The target is Protein C10, from Coccoidea: MESNHLQTPEYQVSVILLQILEKLKEEPAASKLKSAKVLAGNDSMRIMQYVLPIVMQVQMEVLKINGYEDTRESLMKFTQLVKDLEERDTAIKNLHDVLKSHYLPHVTVYHDKGSSLTLYD
The starting binder is a nanobody (VHH): EVQLQESGGGLVQAGGSLRLSCAASGRTSSIFAMGWFRQAPGKEREFVAEIFWVANFTYYADSVKGRFTISRDNAKNTVYLQMNSLKPEDTAVYYCAATERKNYNERYWGQGTQVTVSS

Predicted structure:
């Protein structure tokens, strides 16, 4: 087990966020998201009704793989940790913004000069 | 069953540059991330840099930021570590590492390549 860098909450949270983003591009989530976004159109209420539950389910599944409980309470705790860390970590802020862009389409994605972040098509 | 083959190590003078390569073979479609660790004599193995297949996100140890650049060639399943402004403190065996999507806590390791930076 590597002693320093890989044990930080910043690294661990970044990895979980990347796992979530990858799983959202895989089946069955990718097809569910595509259908939900078509049904919702540009309506913010429908996006929250149809799209957000799919994103939440994927997040809970990834949290379970990483040793968290597969519950909404666990997801809320993880989300608060992400919010706390993003105040001082630009990479986490960017990853979280990409995640939120699935259900908050006006979210702007930024990149850090010290890292490269490219959205997959 | 991902196999990693490193190359590019050697002897270089301080201030010089060196480029490491790591080619992955086997079940490369399952790769989630690849990166580099290093181990100096008498020290623990330490993280250097990592690149994630999702979003081409990169992550660096503070000690190498601005000097080292990790990159990948998707067509060749290969990652590179461009090491510039090398210091004697960078002397170590450099190990390539890879992780799989379904089991991120387990890493596949290469055999390592020696980098020696003389003053």
């Amino acid at each position: 087990m590597e002693s320093n860098h890989l044990q930080t909450p910043e690294y661990q949270v970044s990895v979980i966020l990347l796992q979530i983003l990858e799983k959202l591009k895989e089946e069955p989530a990718a097809s569910k998201l595509k259908s939900a976004k078509v049904l919702a159109g540009n309506d913010s209420m429908r996006i929250m009704q149809y799209v957000l539950p799919i994103v939440m389910q994927v997040q809970m599944e990834v949290l379970k793989i990483n040793g968290y409980e597969d519950t909404r309470e666990s997801l809320m705790k993880f989300t608060q940790l992400v919010k706390d860390l993003e105040e001082r970590d630009t990479a986490i802020k960017n990853l979280h913004d990409v995640l939120k862009s699935h259900y908050l389409p006006h979210v702007t994605v930024y990149h850090d000069k010290g890292s490269s972040l490219t959205l997959y098509d | 069953e991902v196999q990693l083959q490193e190359s590019g190590g050697g002897l270089v003078q301080a201030g010089g540059s060196l480029r490491l390569s790591c080619a992955a073979s086997g079940r490369t479609s399952s790769i989630f991330a690849m990166g580099w660790f290093r181990q100096a004599p008498g020290k623990e193995r330490e993280f250097v840099a990592e690149i994630f297949w999702v979003a081409n996100f990169t992550y660096y140890a503070d000690s190498v930021k601005g000097r080292f650049t990790i990159s990948r060639d998707n067509a060749k399943n290969t990652v590179y570590l461009q090491m510039n402004s090398l210091k004697p403190e960078d002397t170590a065996v450099y190990y390539c590492a890879a992780t799989e999507r379904k089991n991120y806590n387990e890493r596949y390791w290469g055999q390592g390549t020696q980098v020696t930076v003389s003053s």
Everything said here about structure and binding is inferred by computation, not observed in an experiment; residues are numbered sequentially along each chain.

### Trial 1: F57W + R107V

If F57W + R107V is made, the binder is predicted to bind the target worse than the starting design, which serves as the first reference. F57 lies in CDR2 and R107 in CDR3. One substitution enlarges an aromatic side chain; the other replaces a positive charge with a small hydrophobic group. Neither the reference nor the variant has a reliably modelled pose, so the contacts offer no explanation. The reference stays.

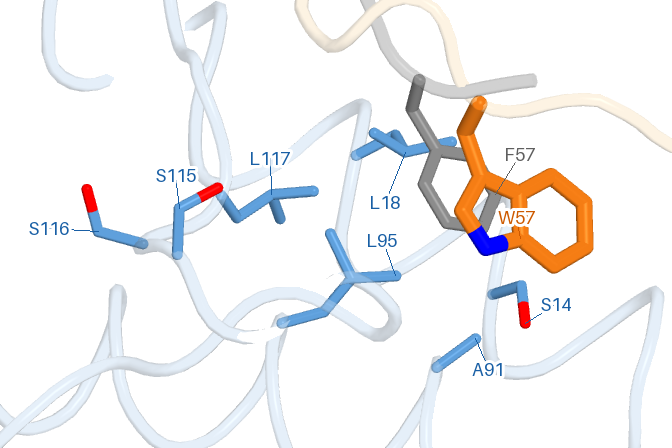
F57W in close-up, with the old side chain gray, the new one orange and target residues S14, L18, A91, L95, S115, S116 and L117 blue. In every panel, a dashed line is a polar contact in that particular model; some don't hold up in repeat predictions, and the text doesn't count them.

### Trial 2: F52L + A55N

With F52L + A55N, binding is predicted to weaken. Both positions are in CDR2. F52L gives up an aromatic ring for a smaller hydrophobic side chain, while A55N brings in a polar one. The placement of both designs against the target remains uncertain, so no contact can be said to be won or lost. The starting design is still the reference.

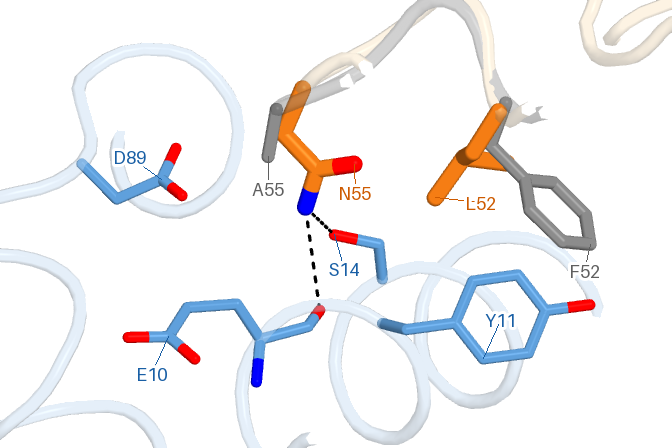
F52L and A55N, with the old binder laid onto the new pose, near target residues E10, Y11, S14 and D89.

### Trial 3: F57S + Y104F

Introduce F57S + Y104F and what you get is a predicted decline in binding. In CDR2, F57S swaps a large aromatic side chain for a small polar one. In CDR3, Y104F keeps the ring and removes its hydroxyl. The model does not settle on a pose, and because the substitutions come together, the decline cannot be assigned to either. Neither is carried forward.

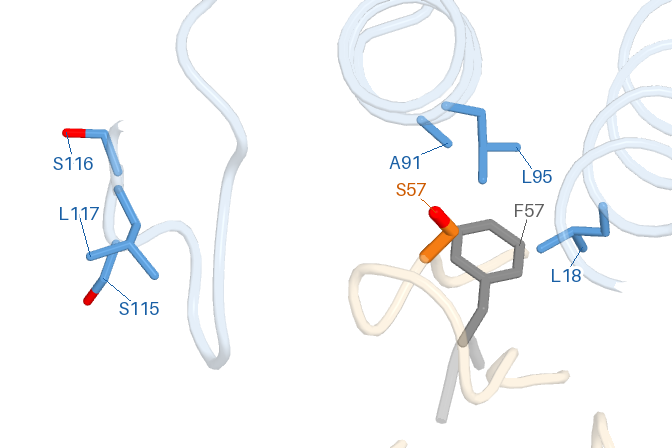
F57S in close-up, with target residues L18, A91, L95, S115, S116 and L117.

### Trial 4: V54W + A55L + R107M

V54W + A55L + R107M weakens binding, according to the prediction. The first two substitutions enlarge neighboring hydrophobic side chains in CDR2; the third removes a positive charge from CDR3. Contacts are again too uncertain to interpret, and the result condemns the combination rather than any one member. The reference is unchanged.

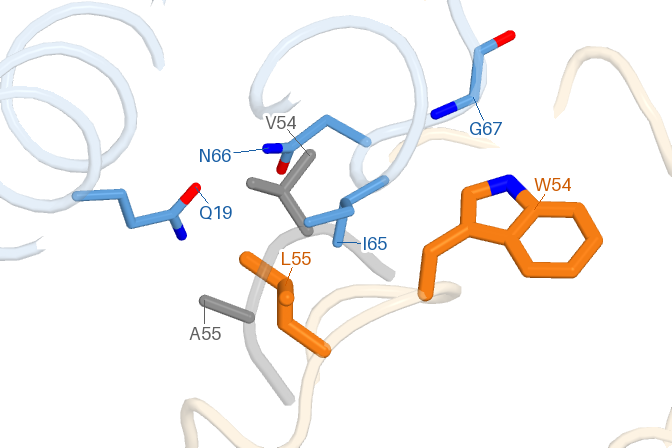
V54W and A55L, with the old binder laid onto the new pose, near target residues Q19, I65, N66 and G67.

### Trial 5: V54I + N56S + N103G

When you put V54I + N56S + N103G into the binder, predicted affinity for the target falls. V54I adds a little hydrophobic bulk in CDR2. N56S, also in CDR2, shortens a polar side chain, and N103G strips a CDR3 position of its side chain altogether. With no dependable pose before or after, the cause stays open. The starting design remains the reference.

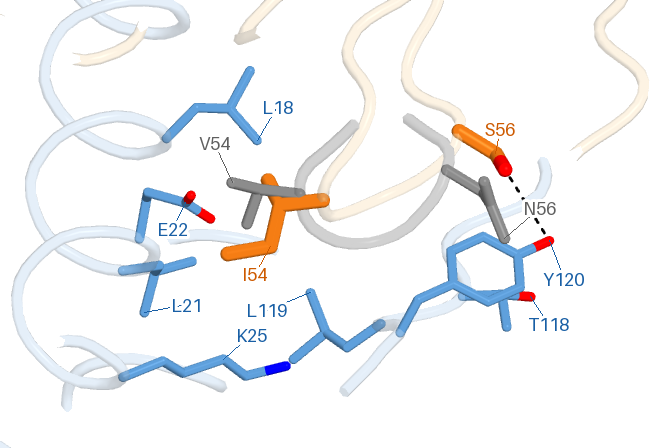
V54I and N56S in close-up, with target residues L18, L21, E22, K25, T118, L119 and Y120.

### Trial 6: A55L + Y104F

Carrying A55L + Y104F, the binder is, in relation to the reference, greatly improved in predicted binding. Both substitutions have appeared before, in separate variants and with different partners. Now the contacts at both positions can be read: L55 in CDR2 lightly meets the target's L21, L95 and V98, while F104 in CDR3 rests against Q19, I65 and N66. A larger hydrophobic side chain at 55 probably suits its hydrophobic neighbors, but the pair's gain cannot be divided. This variant becomes the reference.

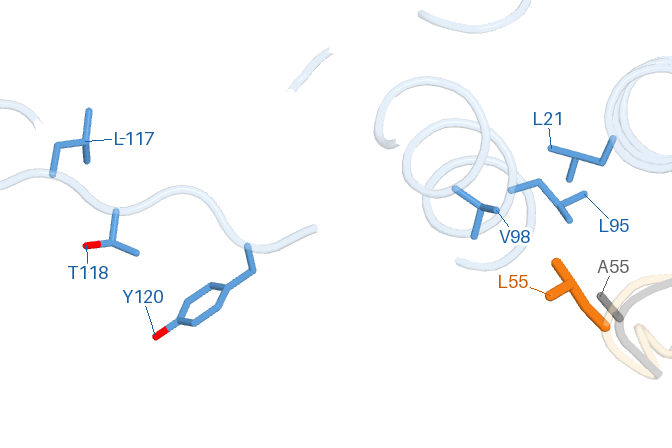
A55L in close-up, with target residues L21, L95, V98, L117, T118 and Y120.

### Trial 7: V54I + R101K + K102S

If V54I + R101K + K102S is made, the binder is predicted to bind the target better. In CDR2, I54 keeps V54's packing against the target's L18, L21 and E22 and adds K25. In CDR3, K101 retains the salt bridge with E22 but loses the one R101 also made with E26. Position 102 has no lasting target contact either way. Elsewhere, the binder's Y59 gains a hydrogen bond to the backbone of Y11, F104 gains packing against E22 and K23, and F52 loses contact with Y11.

The extra bulk of isoleucine may help, though the three substitutions are not separated. All three are carried forward in the new reference.

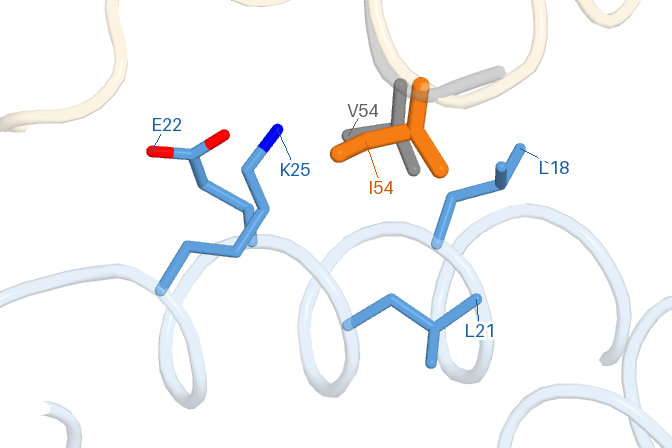
V54I in close-up, with target residues L18, L21, E22 and K25.

### Trial 8: F32N + F57I + F104T

With F32N + F57I + F104T, binding is predicted to weaken greatly. In the reference, F32 (CDR1) packs against the target's L18, Q19 and E22; F57 (CDR2) against S14, L18, A91 and L95; and F104 (CDR3) against Q19, E22 and K23. The variant has no trustworthy pose in which to find replacements. Losing three aromatic rings at once likely costs much of this packing. The reference holds its place.

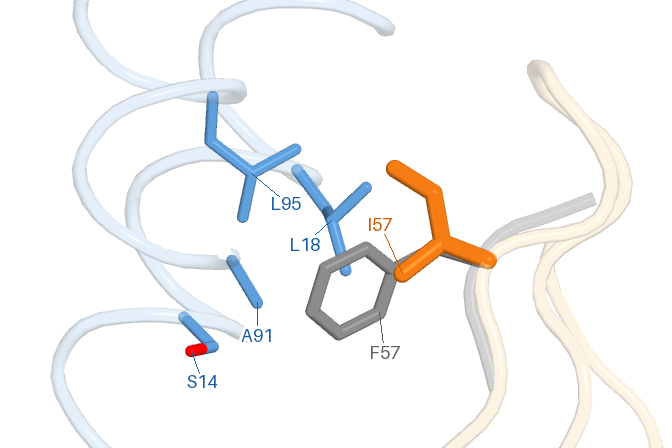
F57I, with the variant laid onto the earlier design's pose, near target residues S14, L18, A91 and L95.

### Trial 9: F32L + F57R + Y59V

Introduce F32L + F57R + Y59V and what you get is a large predicted decline in binding. Besides the two phenylalanines, this variant alters Y59 in CDR2, which in the reference packs against the target's H5, E10 and Y11 and hydrogen-bonds to the backbone of Y11. Valine cannot make that side-chain hydrogen bond, a likely part of the loss. The modelled placement is too unsure to show what remains, and all three substitutions are dropped.

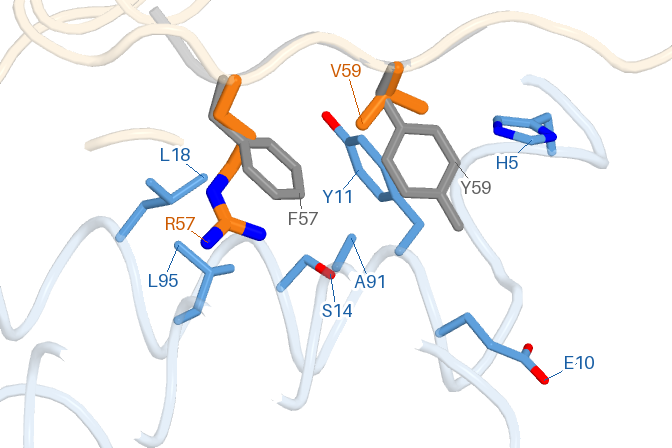
F57R and Y59V, with the variant laid onto the earlier design's pose, near target residues H5, E10, Y11, S14, L18, A91 and L95.

### Trial 10: Y59Q + F104N

Y59Q + F104N greatly weakens binding, by prediction. Q59 still packs against the target's Y11, but the contacts with H5 and E10 and the hydrogen bond to Y11's backbone are gone. N104 keeps no lasting contact, where F104 had packed against Q19, E22 and K23. The whole pose also shifts. Both new side chains are polar but lack a ring, which probably leaves them poor substitutes for aromatic packing. The reference stands.

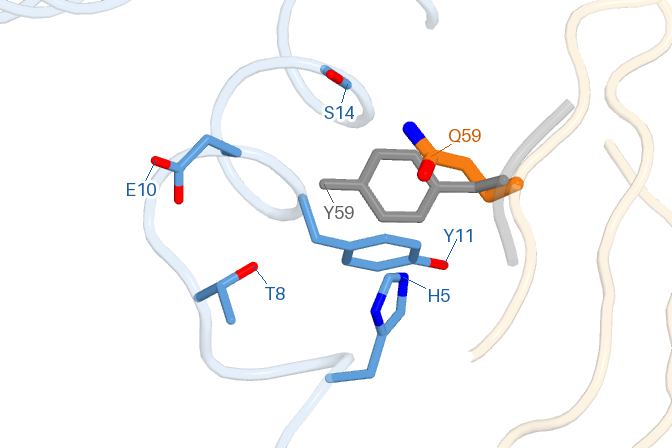
Y59Q in close-up, with target residues H5, T8, E10, Y11 and S14.

### Trial 11: L55F + N105T

When you put L55F + N105T into the binder, predicted affinity for the target falls sharply. Yet F55 packs against the target's L95 and V98 more firmly than L55, which only grazes them. T105 in CDR3 touches I65 lightly, just as N105 does. The one recorded loss is I54's packing against K25. The larger ring at 55 may crowd its surroundings, but these contacts do not account for so large a decline. The reference is kept.

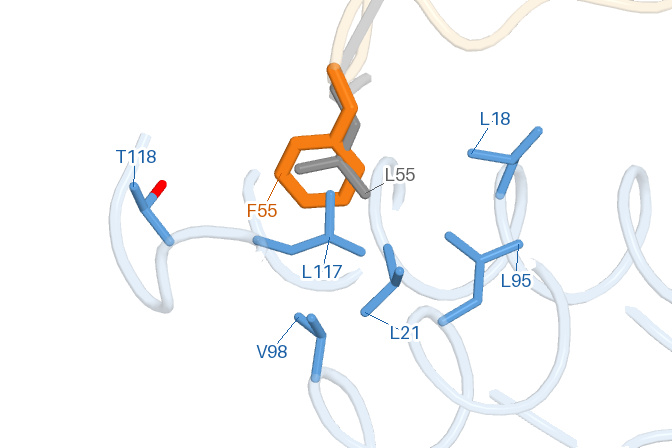
L55F in close-up, with target residues L18, L21, L95, V98, L117 and T118.

### Trial 12: F52V + F104Y + R107I

Carrying F52V + F104Y + R107I, the binder is, in relation to the reference, severely impaired in predicted binding. The reference uses F52 in CDR2 to pack against the target's V15 and L18, F104 to cover Q19, E22 and K23, and R107 to hydrogen-bond with Y11. None of these contacts can be confirmed in the variant, whose pose is unresolved. Isoleucine has no polar group to replace arginine's hydrogen bond, a plausible contribution to the loss. Nothing is carried forward.

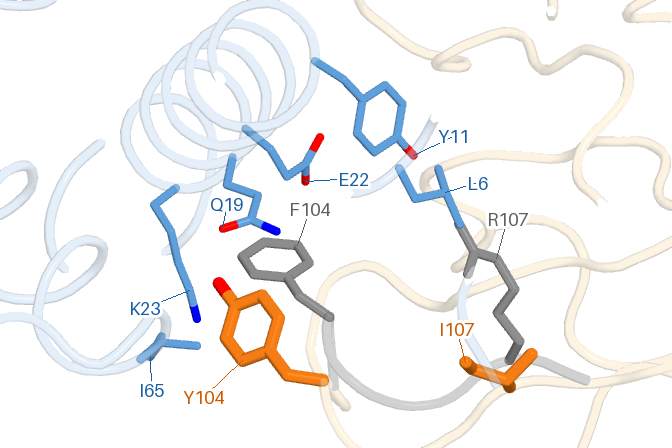
F104Y and R107I, with the variant laid onto the earlier design's pose, near target residues L6, Y11, Q19, E22, K23 and I65.

### Trial 13: A33S + L55A + F104Y

If A33S + L55A + F104Y is made, the binder is predicted to bind the target worse. Position 33, in CDR1, has no lasting target contact before or after. A55 exchanges light contact with the target's L95 and V98 for equally light contact with L117 and L119. Y104 leaves Q19, E22 and K23, packing instead against V15 and hydrogen-bonding with Y11. That new bond may not repay the packing given up. The reference does not change.

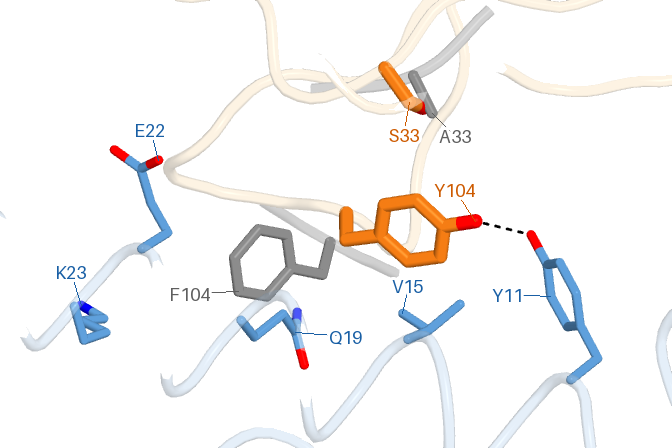
F104Y and A33S in close-up, with target residues Y11, V15, Q19, E22 and K23.

### Trial 14: F32L + E50D + Y59L

With F32L + E50D + Y59L, binding is predicted to weaken greatly. E50, in CDR2, hydrogen-bonds with the target's Y11 in the reference. Aspartate keeps the negative charge on a shorter side chain, and so may not reach as well. F32 and Y59 also give up their rings, and the model cannot place any of the three new side chains with confidence. The reference survives intact.

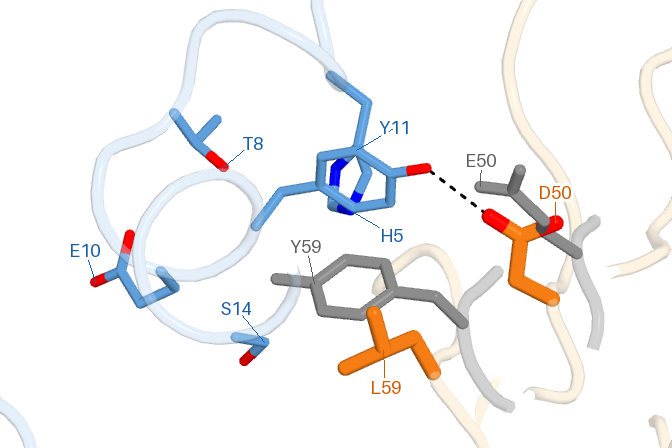
Y59L and E50D in close-up, with target residues H5, T8, E10, Y11 and S14.

### Trial 15: E50S + F104I

Introduce E50S + F104I and what you get is a large predicted decline in binding. The reference's hydrogen bond from E50 to the target's Y11, and F104's packing against Q19, E22 and K23, have no dependable counterpart here. Isoleucine is hydrophobic but not aromatic, which suggests that greasiness alone may not satisfy position 104. The loss of E50 could matter as much. Both substitutions are set aside.

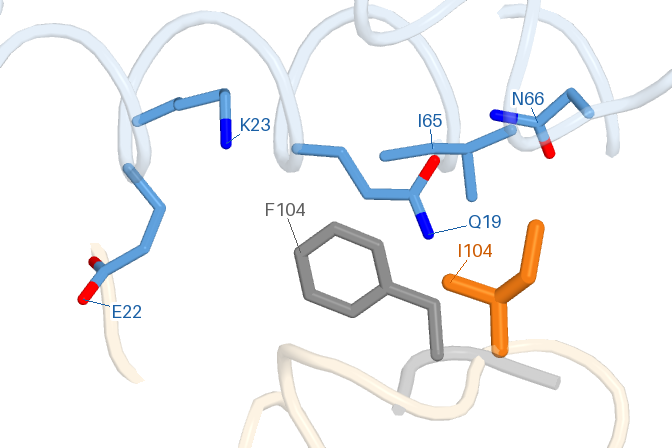
F104I in close-up, with target residues Q19, E22, K23, I65 and N66.

### Trial 16: M34V + T99V

M34V + T99V improves binding, the computation predicts. Position 34 is in CDR1 and position 99 in CDR3, and neither has a lasting target contact before or after. The direct contacts at these positions therefore do not explain the gain. An indirect effect within the binder is possible, but nothing here demonstrates it. Both valines enter the new reference.

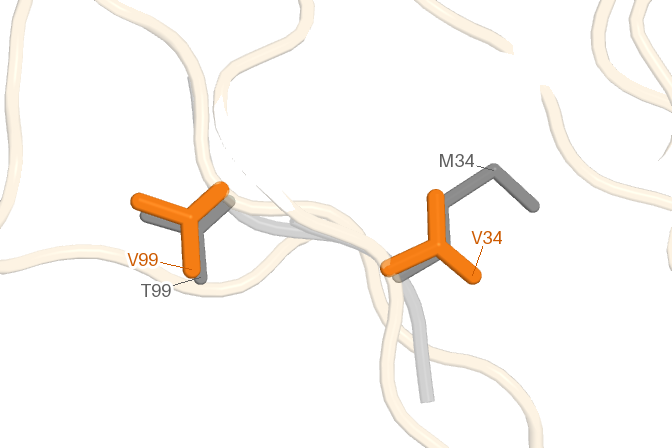
M34V and T99V in close-up, with no target residue near enough to be drawn.

### Trial 17: F32Y + F52P

When you put F32Y + F52P into the binder, predicted affinity for the target falls sharply. F32 packs against the target's L18, Q19 and E22 in the reference, and F52 against V15 and L18. Tyrosine preserves the ring at 32, so loss of aromaticity cannot be the issue there; its added polar hydroxyl may be unwelcome. The variant's own contacts are unclear, and F52P could equally be responsible. The reference stays in place.

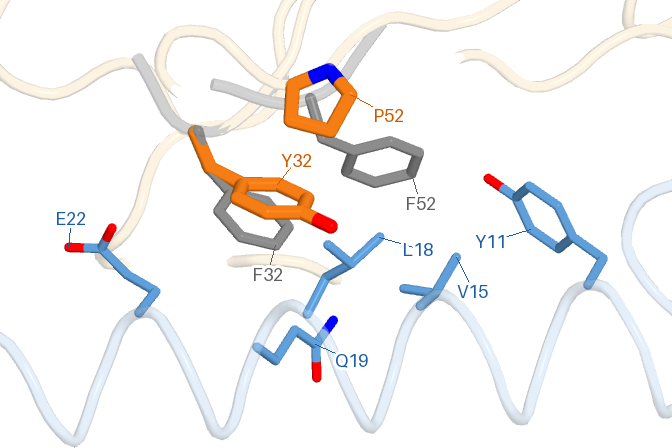
F32Y and F52P, with the variant laid onto the earlier design's pose, near target residues Y11, V15, L18, Q19 and E22.

### Trial 18: F52M + T58F

Carrying F52M + T58F, the binder is, in relation to the reference, severely impaired in predicted binding. Methionine is hydrophobic but has no ring, perhaps making it a weaker partner for the target's V15 and L18. T58, also in CDR2, has no lasting target contact to lose, though phenylalanine adds considerable bulk there. No firm pose shows which change matters more. The reference is retained.

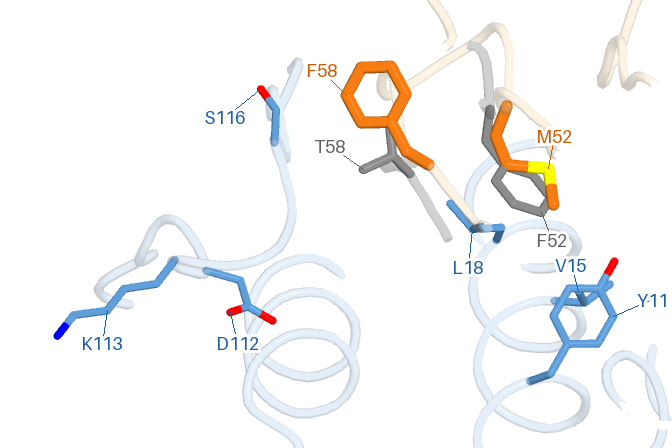
F52M and T58F in close-up, with target residues Y11, V15, L18, D112, K113 and S116.

### Trial 19: I54E + L55N + F104Q

If I54E + L55N + F104Q is made, the binder is predicted to bind the target far worse. The reference packs I54 against the target's L18, L21, E22 and K25, sets L55 lightly beside L95, V98 and H111, and packs F104 against Q19, E22, K23 and I65. All three replacements are polar or charged, probably a poor match for the hydrophobic parts of these sites. The variant's pose is too uncertain to say more, and the reference stands.

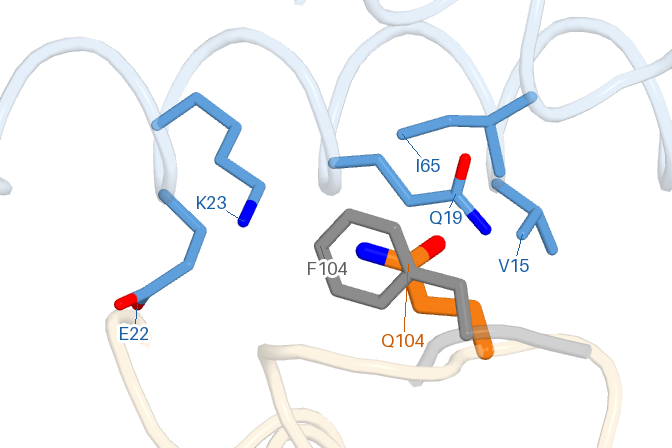
F104Q, with the variant laid onto the earlier design's pose, near target residues V15, Q19, E22, K23 and I65.

### What Protein C10 wants from a binder

The overall best is the variant from trial 16, which combines A55L, Y104F, V54I, R101K, K102S, M34V and T99V. It is predicted to bind far better than the starting design: EVQLQESGGGLVQAGGSLRLSCAASGRTSSIFAVGWFRQAPGKEREFVAEIFWILNFTYYADSVKGRFTISRDNAKNTVYLQMNSLKPEDTAVYYCAAVEKSNFNERYWGQGTQVTVSS

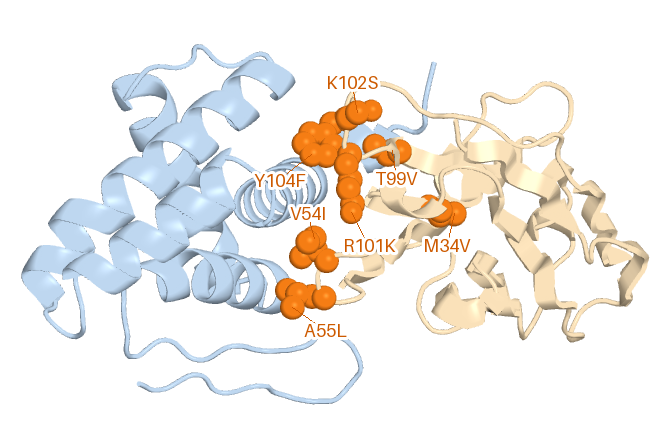
The whole final complex, with the target pale blue, the binder pale orange and the side chains that differ from the start shown as orange spheres.

The predictions favor a largely hydrophobic, aromatic surface with a few well-placed polar contacts. F32, F52 and F57 cover a region of the target that includes S14, V15, L18, A91 and L95, and F104 covers Q19, E22, K23 and I65. Every replacement tried at these four phenylalanines in the readable reference accompanies a decline. Phenylalanine is the safest choice there, even over tyrosine at 32 and 104, though no substitution was tested alone.

Beside them, isoleucine suits position 54 and leucine position 55. At 55, alanine, asparagine and phenylalanine all appear in weaker variants, so moderate hydrophobic size looks best.

Around the target's Y11, the predictions favor keeping Y59, E50 and R107, which all hydrogen-bond with it, Y59 through the backbone of Y11. A positive charge at 101 pairs with E22. N105 hydrogen-bonds to the backbone of I65. The framework contributes too: F47 packs against H5, L6 and Y11, and the backbones of F47 and Y60 hydrogen-bond to S3 and H5.

What to avoid, on these predictions, is polar or shrunken side chains at the aromatic positions, and loss of the polar groups facing Y11. Extra contact is no guarantee, as L55F shows, and M34V + T99V is a reminder that a predicted gain can arise without any visible change at the interface.